A binder for this site on the OmpA-like domain-containing protein from Runella faces a mixed chemical problem. Greasy side chains lie among charged ones and exposed loop backbone, so it must cover the nonpolar patches without stranding polar groups away from water. The structures and binding effects described here are all predictions, as none of these binders has been made or assayed.

The target sequence is: MKTITINIPIKRLFIFATNLLFIAGLSGCTSTPNVRKSGNDTSGAPKPTISRSKNPANFAIVASTIGGAAGAVIEKYMEKQATALNRDLSGIALVERIGEGIKITVSSVVLFESDSYALSNTPQEQLKKMAETLINYKDTELLIAGHTDGTGDAKQNQILSEKRAESLADFLLAHNVPQLRMVTQGFGEQTPKVSNGTDEGRRMNQRVEIAIVANQTLKKDAKRQAEQDKISKKNG

The starting design, a 71-residue minibinder with three helices, is: SEEEEREMMKENIKEIYEVEEELKGLKLSEEDKKEVKKFIDFLDEGKYTKPFDVKMLLMVLQGVAQEAKRQ

This is the structural model for those sequences.
């Protein structure tokens, strides 16, 4: 699923937000689930992708990192969430703590019908539990990144990877994870994690990776807690 | 809700300006400048503003800033 392209320069976005004309200038925010589902409005230019890293999920986690004592607060939050997610997704996903974030890797063979973006029935119970955990740890944001192996047509693999990421996001939305917490992106065959030279490698490259990072509320709360801890130590 | 989207958009825009100021003080490679320009041009061409596209721009800027600091 492709998003509608934006025409407003970065400095203009600030003007819209500060002038309350934001309401009049921002018409595409729908509150209904699945409404954005296929407004596949191709404006001619493809949506840019993250090209700096072989692993976009890791890049997103690094991008969100604040470090220091506040970062340590976030790490504790993420450790608790990762423990719950590991239970939720037992047997179908690899859940990894990476710094101040969480990376989840799920095989596309497990998630989807063959050569399709339709979710298989088998993982849906675990995905529902995942959605419940995401709701309980509400102060995070998700990048859902779709990947394929290196076989077949690259353009079709790009489209498939995008639709697969969107299908997972749509499922989570249907189970009450707010759409605004989720960003989806397909990477097609361009970011293999291992060589495509073996059958096993190709199967490992057919995957969805989910990066879970702190949102602004959690970052603010973590900074506040770190400052309070510093004051308590000084006074104690 | 529409109110939640407005507040999130305000926060994202605020963070974009903060990161943009930070980037002015950093030495960016020509590749990083090119990457940032591609995202800004895409946003300018589209004639629409969606919270998800603004969030993607924010992520790219933050990542570029974090990598520049590591150097």
């Amino acid at each position: 699923m492709k998003t509608i392209t934006i025409n407003i320069p970065i400095k203009r976005l600030f003007i819209f937000a500060t002038n309350l004309l934001f309401i009049a200038g921002l018409s595409g925010c729908t509150s209904t689930p699945n409404v954005r589902k296929s407004g596949n409005d191709t404006s001619g230019a493809p949506k840019p992708t993250i090209s700096r890293s072989k692993n976009p999920a890791n890049f997103a986690i690094v991008a969100s990192t604040i470090g220091g004592a506040a970062g340590a607060v976030i790490e504790k939050y993420m450790e608790k969430q990762a423990t719950a997610l590991n239970r939720d997704l037992s047997g179908i996903a690899l859940v990894e703590r990476i710094g101040e974030g969480i990376k989840i890797t799920v095989s596309s063979v497990v998630l989807f019908e063959s050569d399709s973006y339709a979710l298989s029935n088998t993982p849906q119970e675990q995905l529902k539990k995942m959605a419940e955990t995401l709701i309980n740890y509400k102060d995070t944001e998700l990048l859902i990144a779709g990947h394929t192996d290196g076989t077949g047509d690259a353009k079709q693999n790009q489209i498939l990877s995008e639709k697969r990421a969107e299908s997972l996001a749509d499922f989570l939305l249907a189970h009450n994870v707010p759409q605004l917490r989720m960003v989806t992106q397909g990477f097609g065959e361009q970011t293999p994690k291992v060589s495509n030279g073996t059958d096993e490698g190709r199967r490992m490259n057919q995957r969805v990776e989910i990066a879970i990072v702190a949102n602004q509320t959690l970052k603010k709360d973590a900074k506040r807690q770190a400052e309070q801890d510093k004051i308590s130590k000084k006074n104690g | 809700s529409e109110e939640e989207e407005r507040e999130m958009m305000k926060e994202n825009i605020k963070e974009i300006y903060e990161v943009e100021e930070e980037l002015k003080g950093l030495k960016l490679s020509e590749e990083d400048k090119k990457e940032v320009k591609k995202f800004i041009d895409f946003l300018d061409e589209g004639k629409y503003t969606k919270p998800f596209d603004v969030k993607m721009l924010l992520m790219v800027l933050q990542g570029v800033a974090q990598e520049a600091k590591r150097q």

Each mutant is built from and compared with the reference, the best design so far.

What happens with Asp44Arg in binder helix 2, where the aspartate just grazes target Pro9?

Result: The change is computed to be unfavorable, and the starting design remains the reference. The mutant has no reliable predicted placement, perhaps because target Lys11 and Arg12 repel the added positive charge.

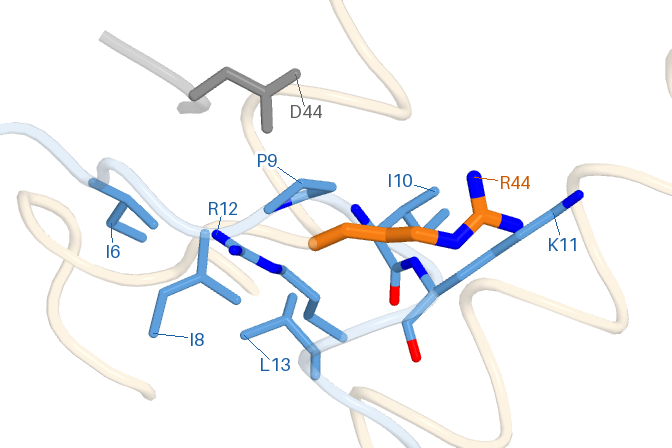
Asp44Arg overlaid on the reference pose, with the old side chain gray, the new one orange, and target residues including Pro9, Lys11 and Arg12 blue. Dashes in these pictures mark polar contacts in a single prediction; the description keeps to bonds found in a majority of the models.

How does Met59Ile fare in helix 3, where the methionine rests against target Ile50, Ala60 and Leu143?

Result: It is computed to be favorable and becomes the reference. The binder shifts, setting its Ile59 against target Phe59 and Ala60, while its Glu35 gains a hydrogen bond to the backbone of target Arg52. A shorter, stiffer hydrophobic side chain may fit this patch more snugly.

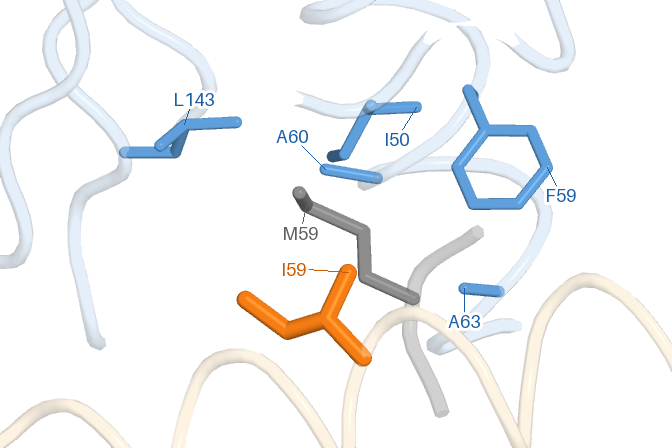
Met59Ile among target Ile50, Phe59, Ala60 and Leu143.

Ile13 in binder helix 1 lies against target Ile8. What does Ile13Arg do?

Result: This mutant is computed to be strongly unfavorable, so isoleucine stays. No dependable binding arrangement emerges, probably reflecting the cost of putting a charge into a nonpolar contact.

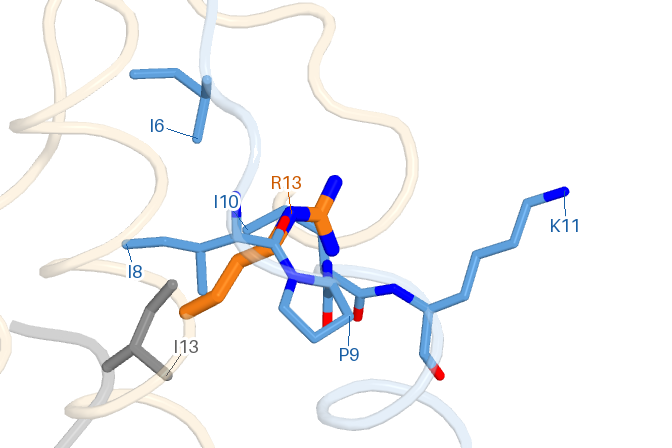
Ile13Arg overlaid on the reference pose near target Ile6, Ile8 and Ile10.

What about Glu20Leu in helix 1, where the glutamate touches target Phe16?

Result: The computed effect is neutral, and the reference stands. Leucine meets the same ring in a shifted pose. Binder Glu31 gains a salt bridge to target Arg52 while binder Glu35 loses a hydrogen bond to target Ser51, so gains and losses may cancel.

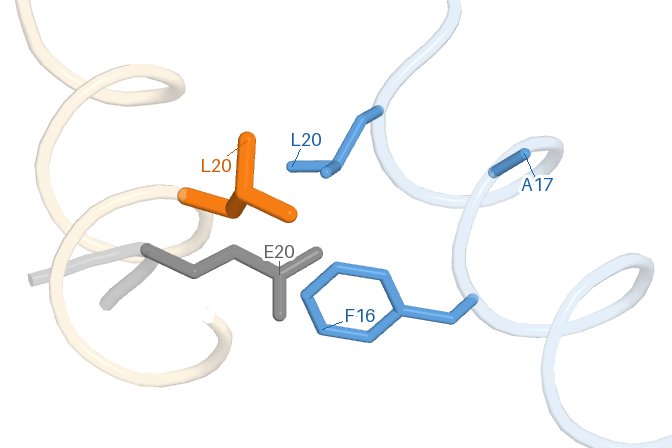
Glu20Leu beside target Phe16, Ala17 and Leu20.

Binder Gln62, in helix 3, sits against target Ala63. What follows from Gln62Leu?

Result: Leucine is computed to be highly unfavorable and is not kept. The complex cannot be modelled with confidence. Although the contact is with an alanine, the surroundings may call for a polar tip.

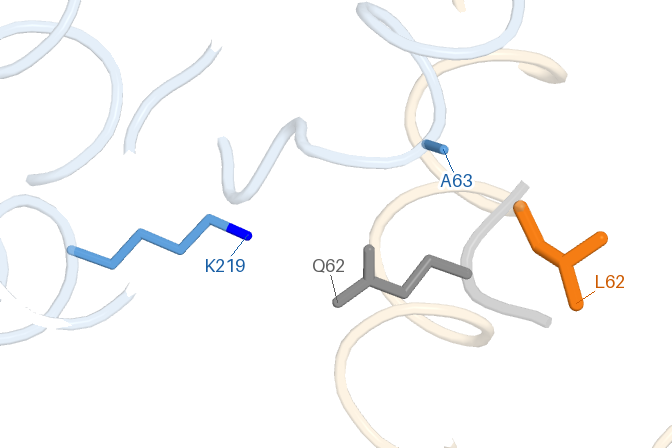
Gln62Leu overlaid on the reference pose near target Ala63 and Lys219.

In the current reference, binder Asp44 has no consistent target partner. How does Asp44Ser compare?

Result: It is computed to make little difference, and aspartate remains. Serine only brushes target Ala17. Since the negative charge seems dispensable here, the earlier penalty probably comes from arginine's own charge or bulk.

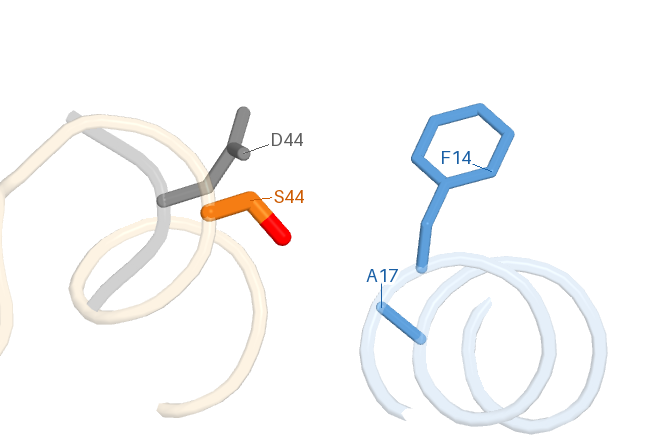
Asp44Ser near target Phe14 and Ala17.

What does Gln62Ile do to the binder at its contact with target Ala63?

Result: The change is computed to be strongly unfavorable, so Gln62 stays. Again the placement is uncertain. With leucine and isoleucine faring alike, glutamine's polarity or slender shape seems to matter, though its contact does not reveal which.

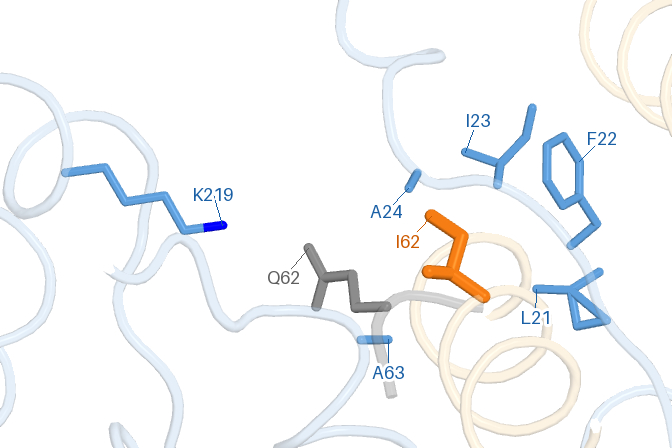
Gln62Ile with target residues including Phe22, Ala63 and Lys219.

Met8 in binder helix 1 leans on target Leu180. What is the effect of Met8Phe?

Result: Computed to be favorable, this change joins Ile59 in the reference. Phenylalanine keeps the Leu180 contact as the binder moves, although binder Ile40 leaves target Phe14. A broad, rigid ring may cover the leucine better than flexible methionine does.

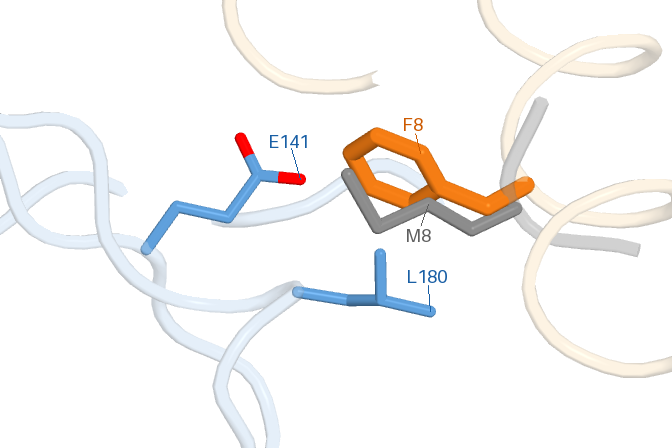
Met8Phe beside target Leu180 and Glu141.

Gln66 in binder helix 3 touches target Val62 and Ala63 and hydrogen-bonds to the backbone of target Thr65. How does Gln66Glu fare?

Result: It is computed to be unfavorable by a wide margin and is dropped. The pose shifts, and glutamate only skims those residues. Despite its similar shape, it cannot donate a hydrogen bond and is costly to strip of water, which probably explains the loss.

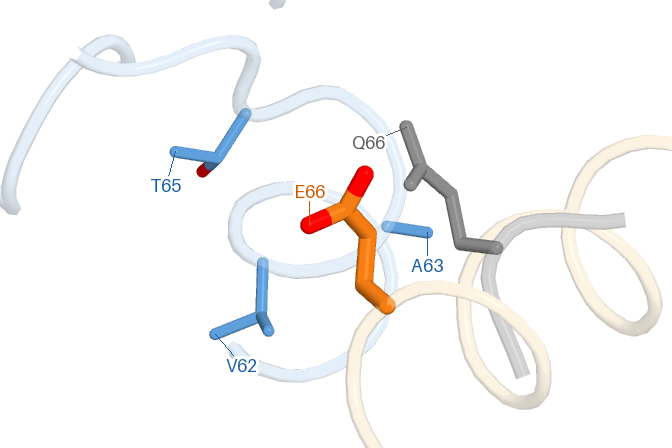
Gln66Glu near target Val62, Ala63 and Thr65.

What if the same glutamine, with those same contacts, is shortened by Gln66Asn?

Result: Asparagine is computed to be unfavorable, so Gln66 is retained. It hydrogen-bonds to the backbone of target Val62, Ala63 and Thr65, but in an altered pose. The shorter amide may reach them only at some cost to the overall fit.

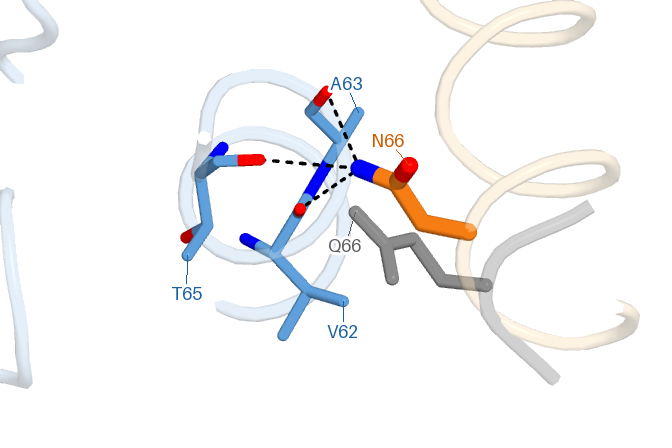
Gln66Asn beside target Val62, Ala63 and Thr65.

Thr49, in a binder loop, lightly brushes target Ile6 and Ile8. What does Thr49Met bring?

Result: The computed effect is very unfavorable, and threonine stays. The mutant finds no convincing pose, which such faint contacts do not explain. Threonine may help shape the turn into helix 3.

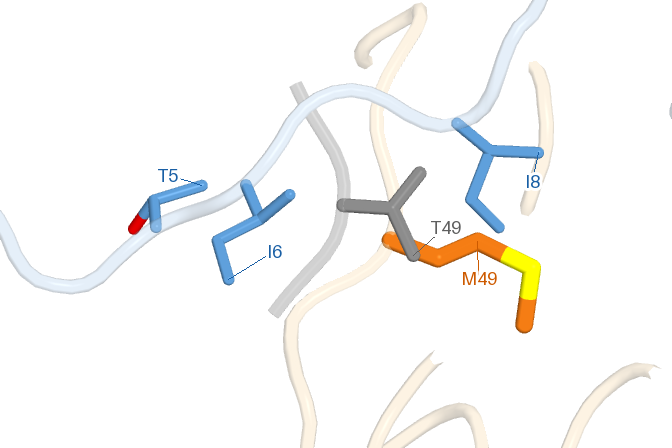
Thr49Met overlaid on the reference pose near target Thr5, Ile6 and Ile8.

How does Phe52Ser compare, given that this helix 3 ring grazes target Met182 and Val183?

Result: Serine is computed to be favorable and is carried forward. It settles against Val183, although binder Glu67 loses its salt bridge to target Arg52. Removing a bulky, little-used ring may let this end of the helix sit more comfortably.

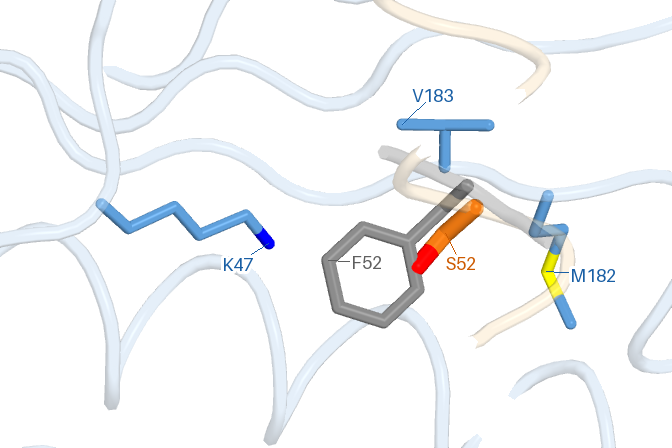
Phe52Ser near target Lys47, Met182 and Val183.

Leu61 in binder helix 3 contacts target Phe16. What happens with Leu61Phe?

Result: The mutant is computed to be favorable and becomes the reference, yet Phe61 has no lasting target contact. The binder repositions, bringing its Lys38 and Phe39 onto target Pro46 and its Phe42 onto target Ala45, while some helix 1 contacts lapse. The benefit may be indirect, through packing among the binder's helices.

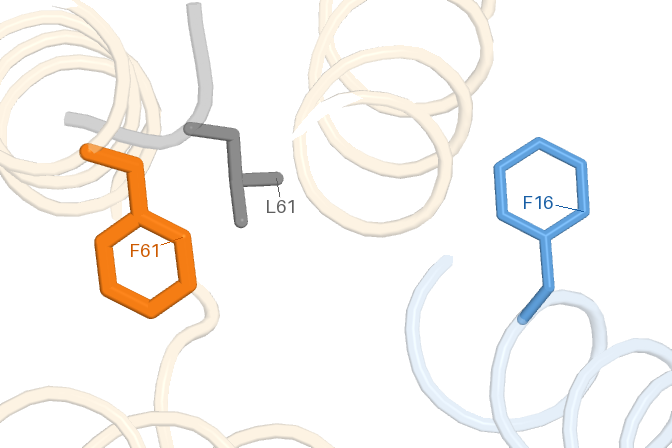
Leu61Phe shown with target Phe16.

Binder Phe8 rests on target Leu180. What is the effect of Phe8Ile?

Result: Isoleucine is computed to be strongly unfavorable, so the ring stays. Leu180 is still contacted, but the pose shifts, and binder Lys38 and Lys47 lose target Pro46 and Ala45, respectively. Hydrophobicity alone seems insufficient, and the ring's reach may help set the binder's orientation.

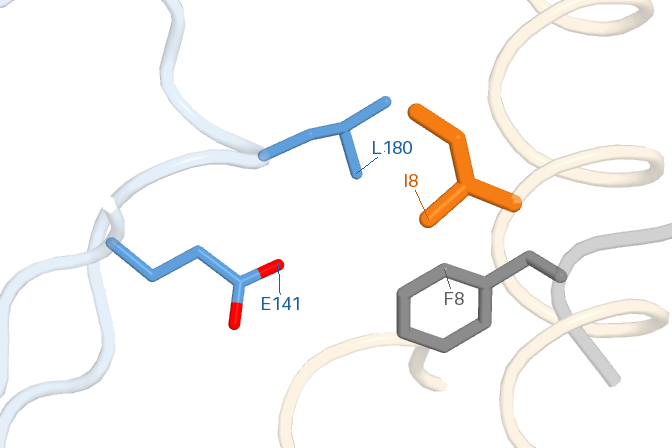
Phe8Ile beside target Leu180 and Glu141.

What about Phe42Asp in helix 2, where the ring lies over target Ala45 and Pro46?

Result: The change is computed to be roughly neutral and is not adopted. Aspartate keeps only the Ala45 contact. A new salt bridge from binder Glu31 to target Arg52 may offset the lost packing.

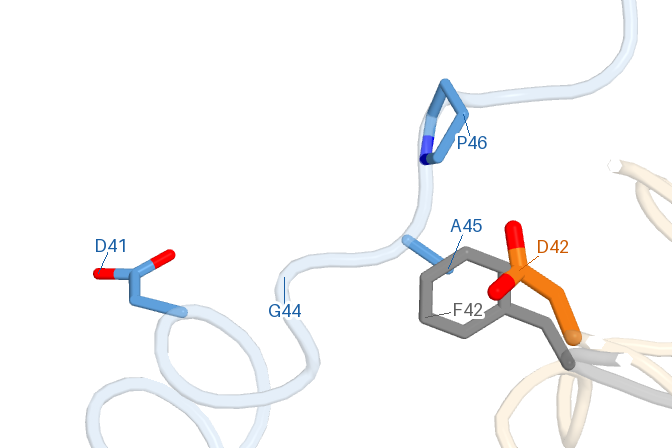
Phe42Asp near target Asp41, Gly44, Ala45 and Pro46.

Binder Ser52 now makes only glancing contact with target Val183. How does Ser52Tyr fare?

Result: Tyrosine is computed to be highly unfavorable, and serine remains. The ring presses on Val183, but the binder moves, losing packing on target Pro46 and the salt bridge from its Glu20 to target Arg12. As with phenylalanine, bulk here seems to compromise the wider fit.

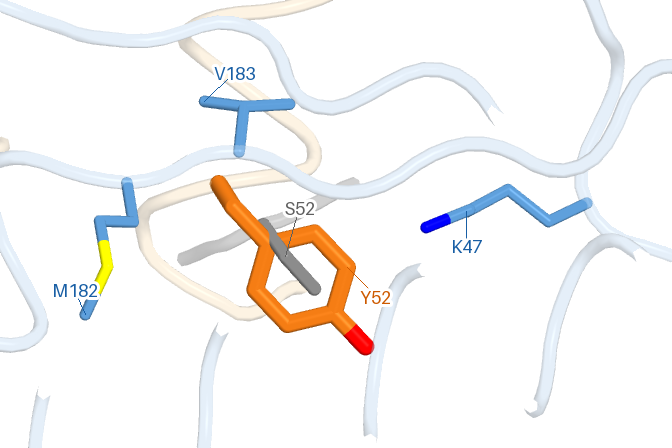
Ser52Tyr near target Lys47, Met182 and Val183.

Lys10 in binder helix 1 lies along target Phe16 and Leu20. What does Lys10Arg do?

Result: Predicted binding is essentially unchanged, so lysine stays. Arginine touches Phe16 but not Leu20. Either side chain can probably lay its carbon stem against this patch while keeping its charge in water.

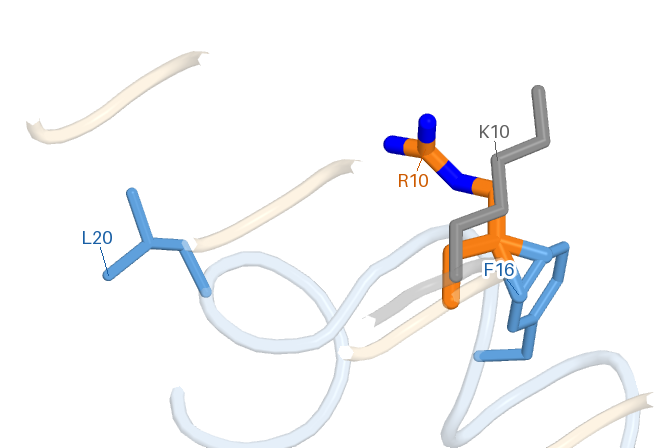
Lys10Arg beside target Phe16 and Leu20.

The best design of the series carries Met8Phe, Phe52Ser, Met59Ile and Leu61Phe. It is computed to be far more favorable than the start, with a confidently modelled interface.

Its sequence is: SEEEEREFMKENIKEIYEVEEELKGLKLSEEDKKEVKKFIDFLDEGKYTKPSDVKMLLIVFQGVAQEAKRQ

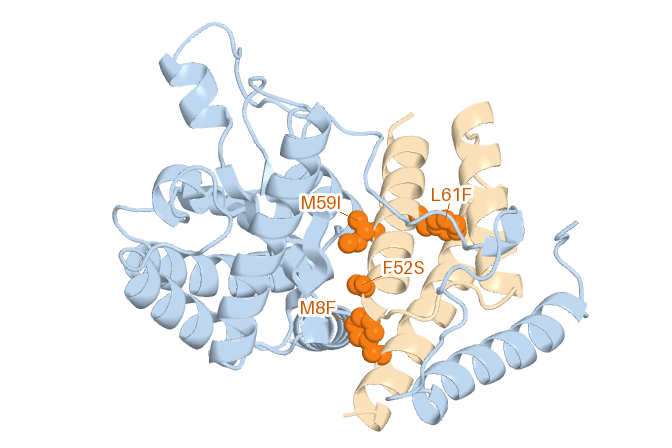
The final complex, with the target pale blue, the binder pale orange and the changed side chains as orange spheres.

What, then, does this target want from a binder?

The predictions favor nonpolar side chains of particular shapes: phenylalanine at binder position 8 over target Leu180, and isoleucine at 59 against target Ile50, Phe59 and Ala60. They also favor a small residue at 52, phenylalanine at 61, apparently for indirect reasons, and glutamine at both 62 and 66, the latter reaching the backbone of target Thr65.

Around these, binder Phe39, Tyr48 and Met56 help cover the target loop from Ala45 to Ile50. Modelled salt bridges join binder Glu20 and Asp44 to target Arg12, binder Asp32 to target Arg52, binder Asp53 to target Lys47, and binder Lys55 to target Glu141. Binder positions 10, 20 and 42 tolerate the changes tried, and 44 accepts serine.

The predictions argue against arginine at 13 or 44, isoleucine at 8, methionine at 49, aromatic bulk at 52, branched hydrophobic residues at 62, and a charged or shortened replacement for the amide at 66.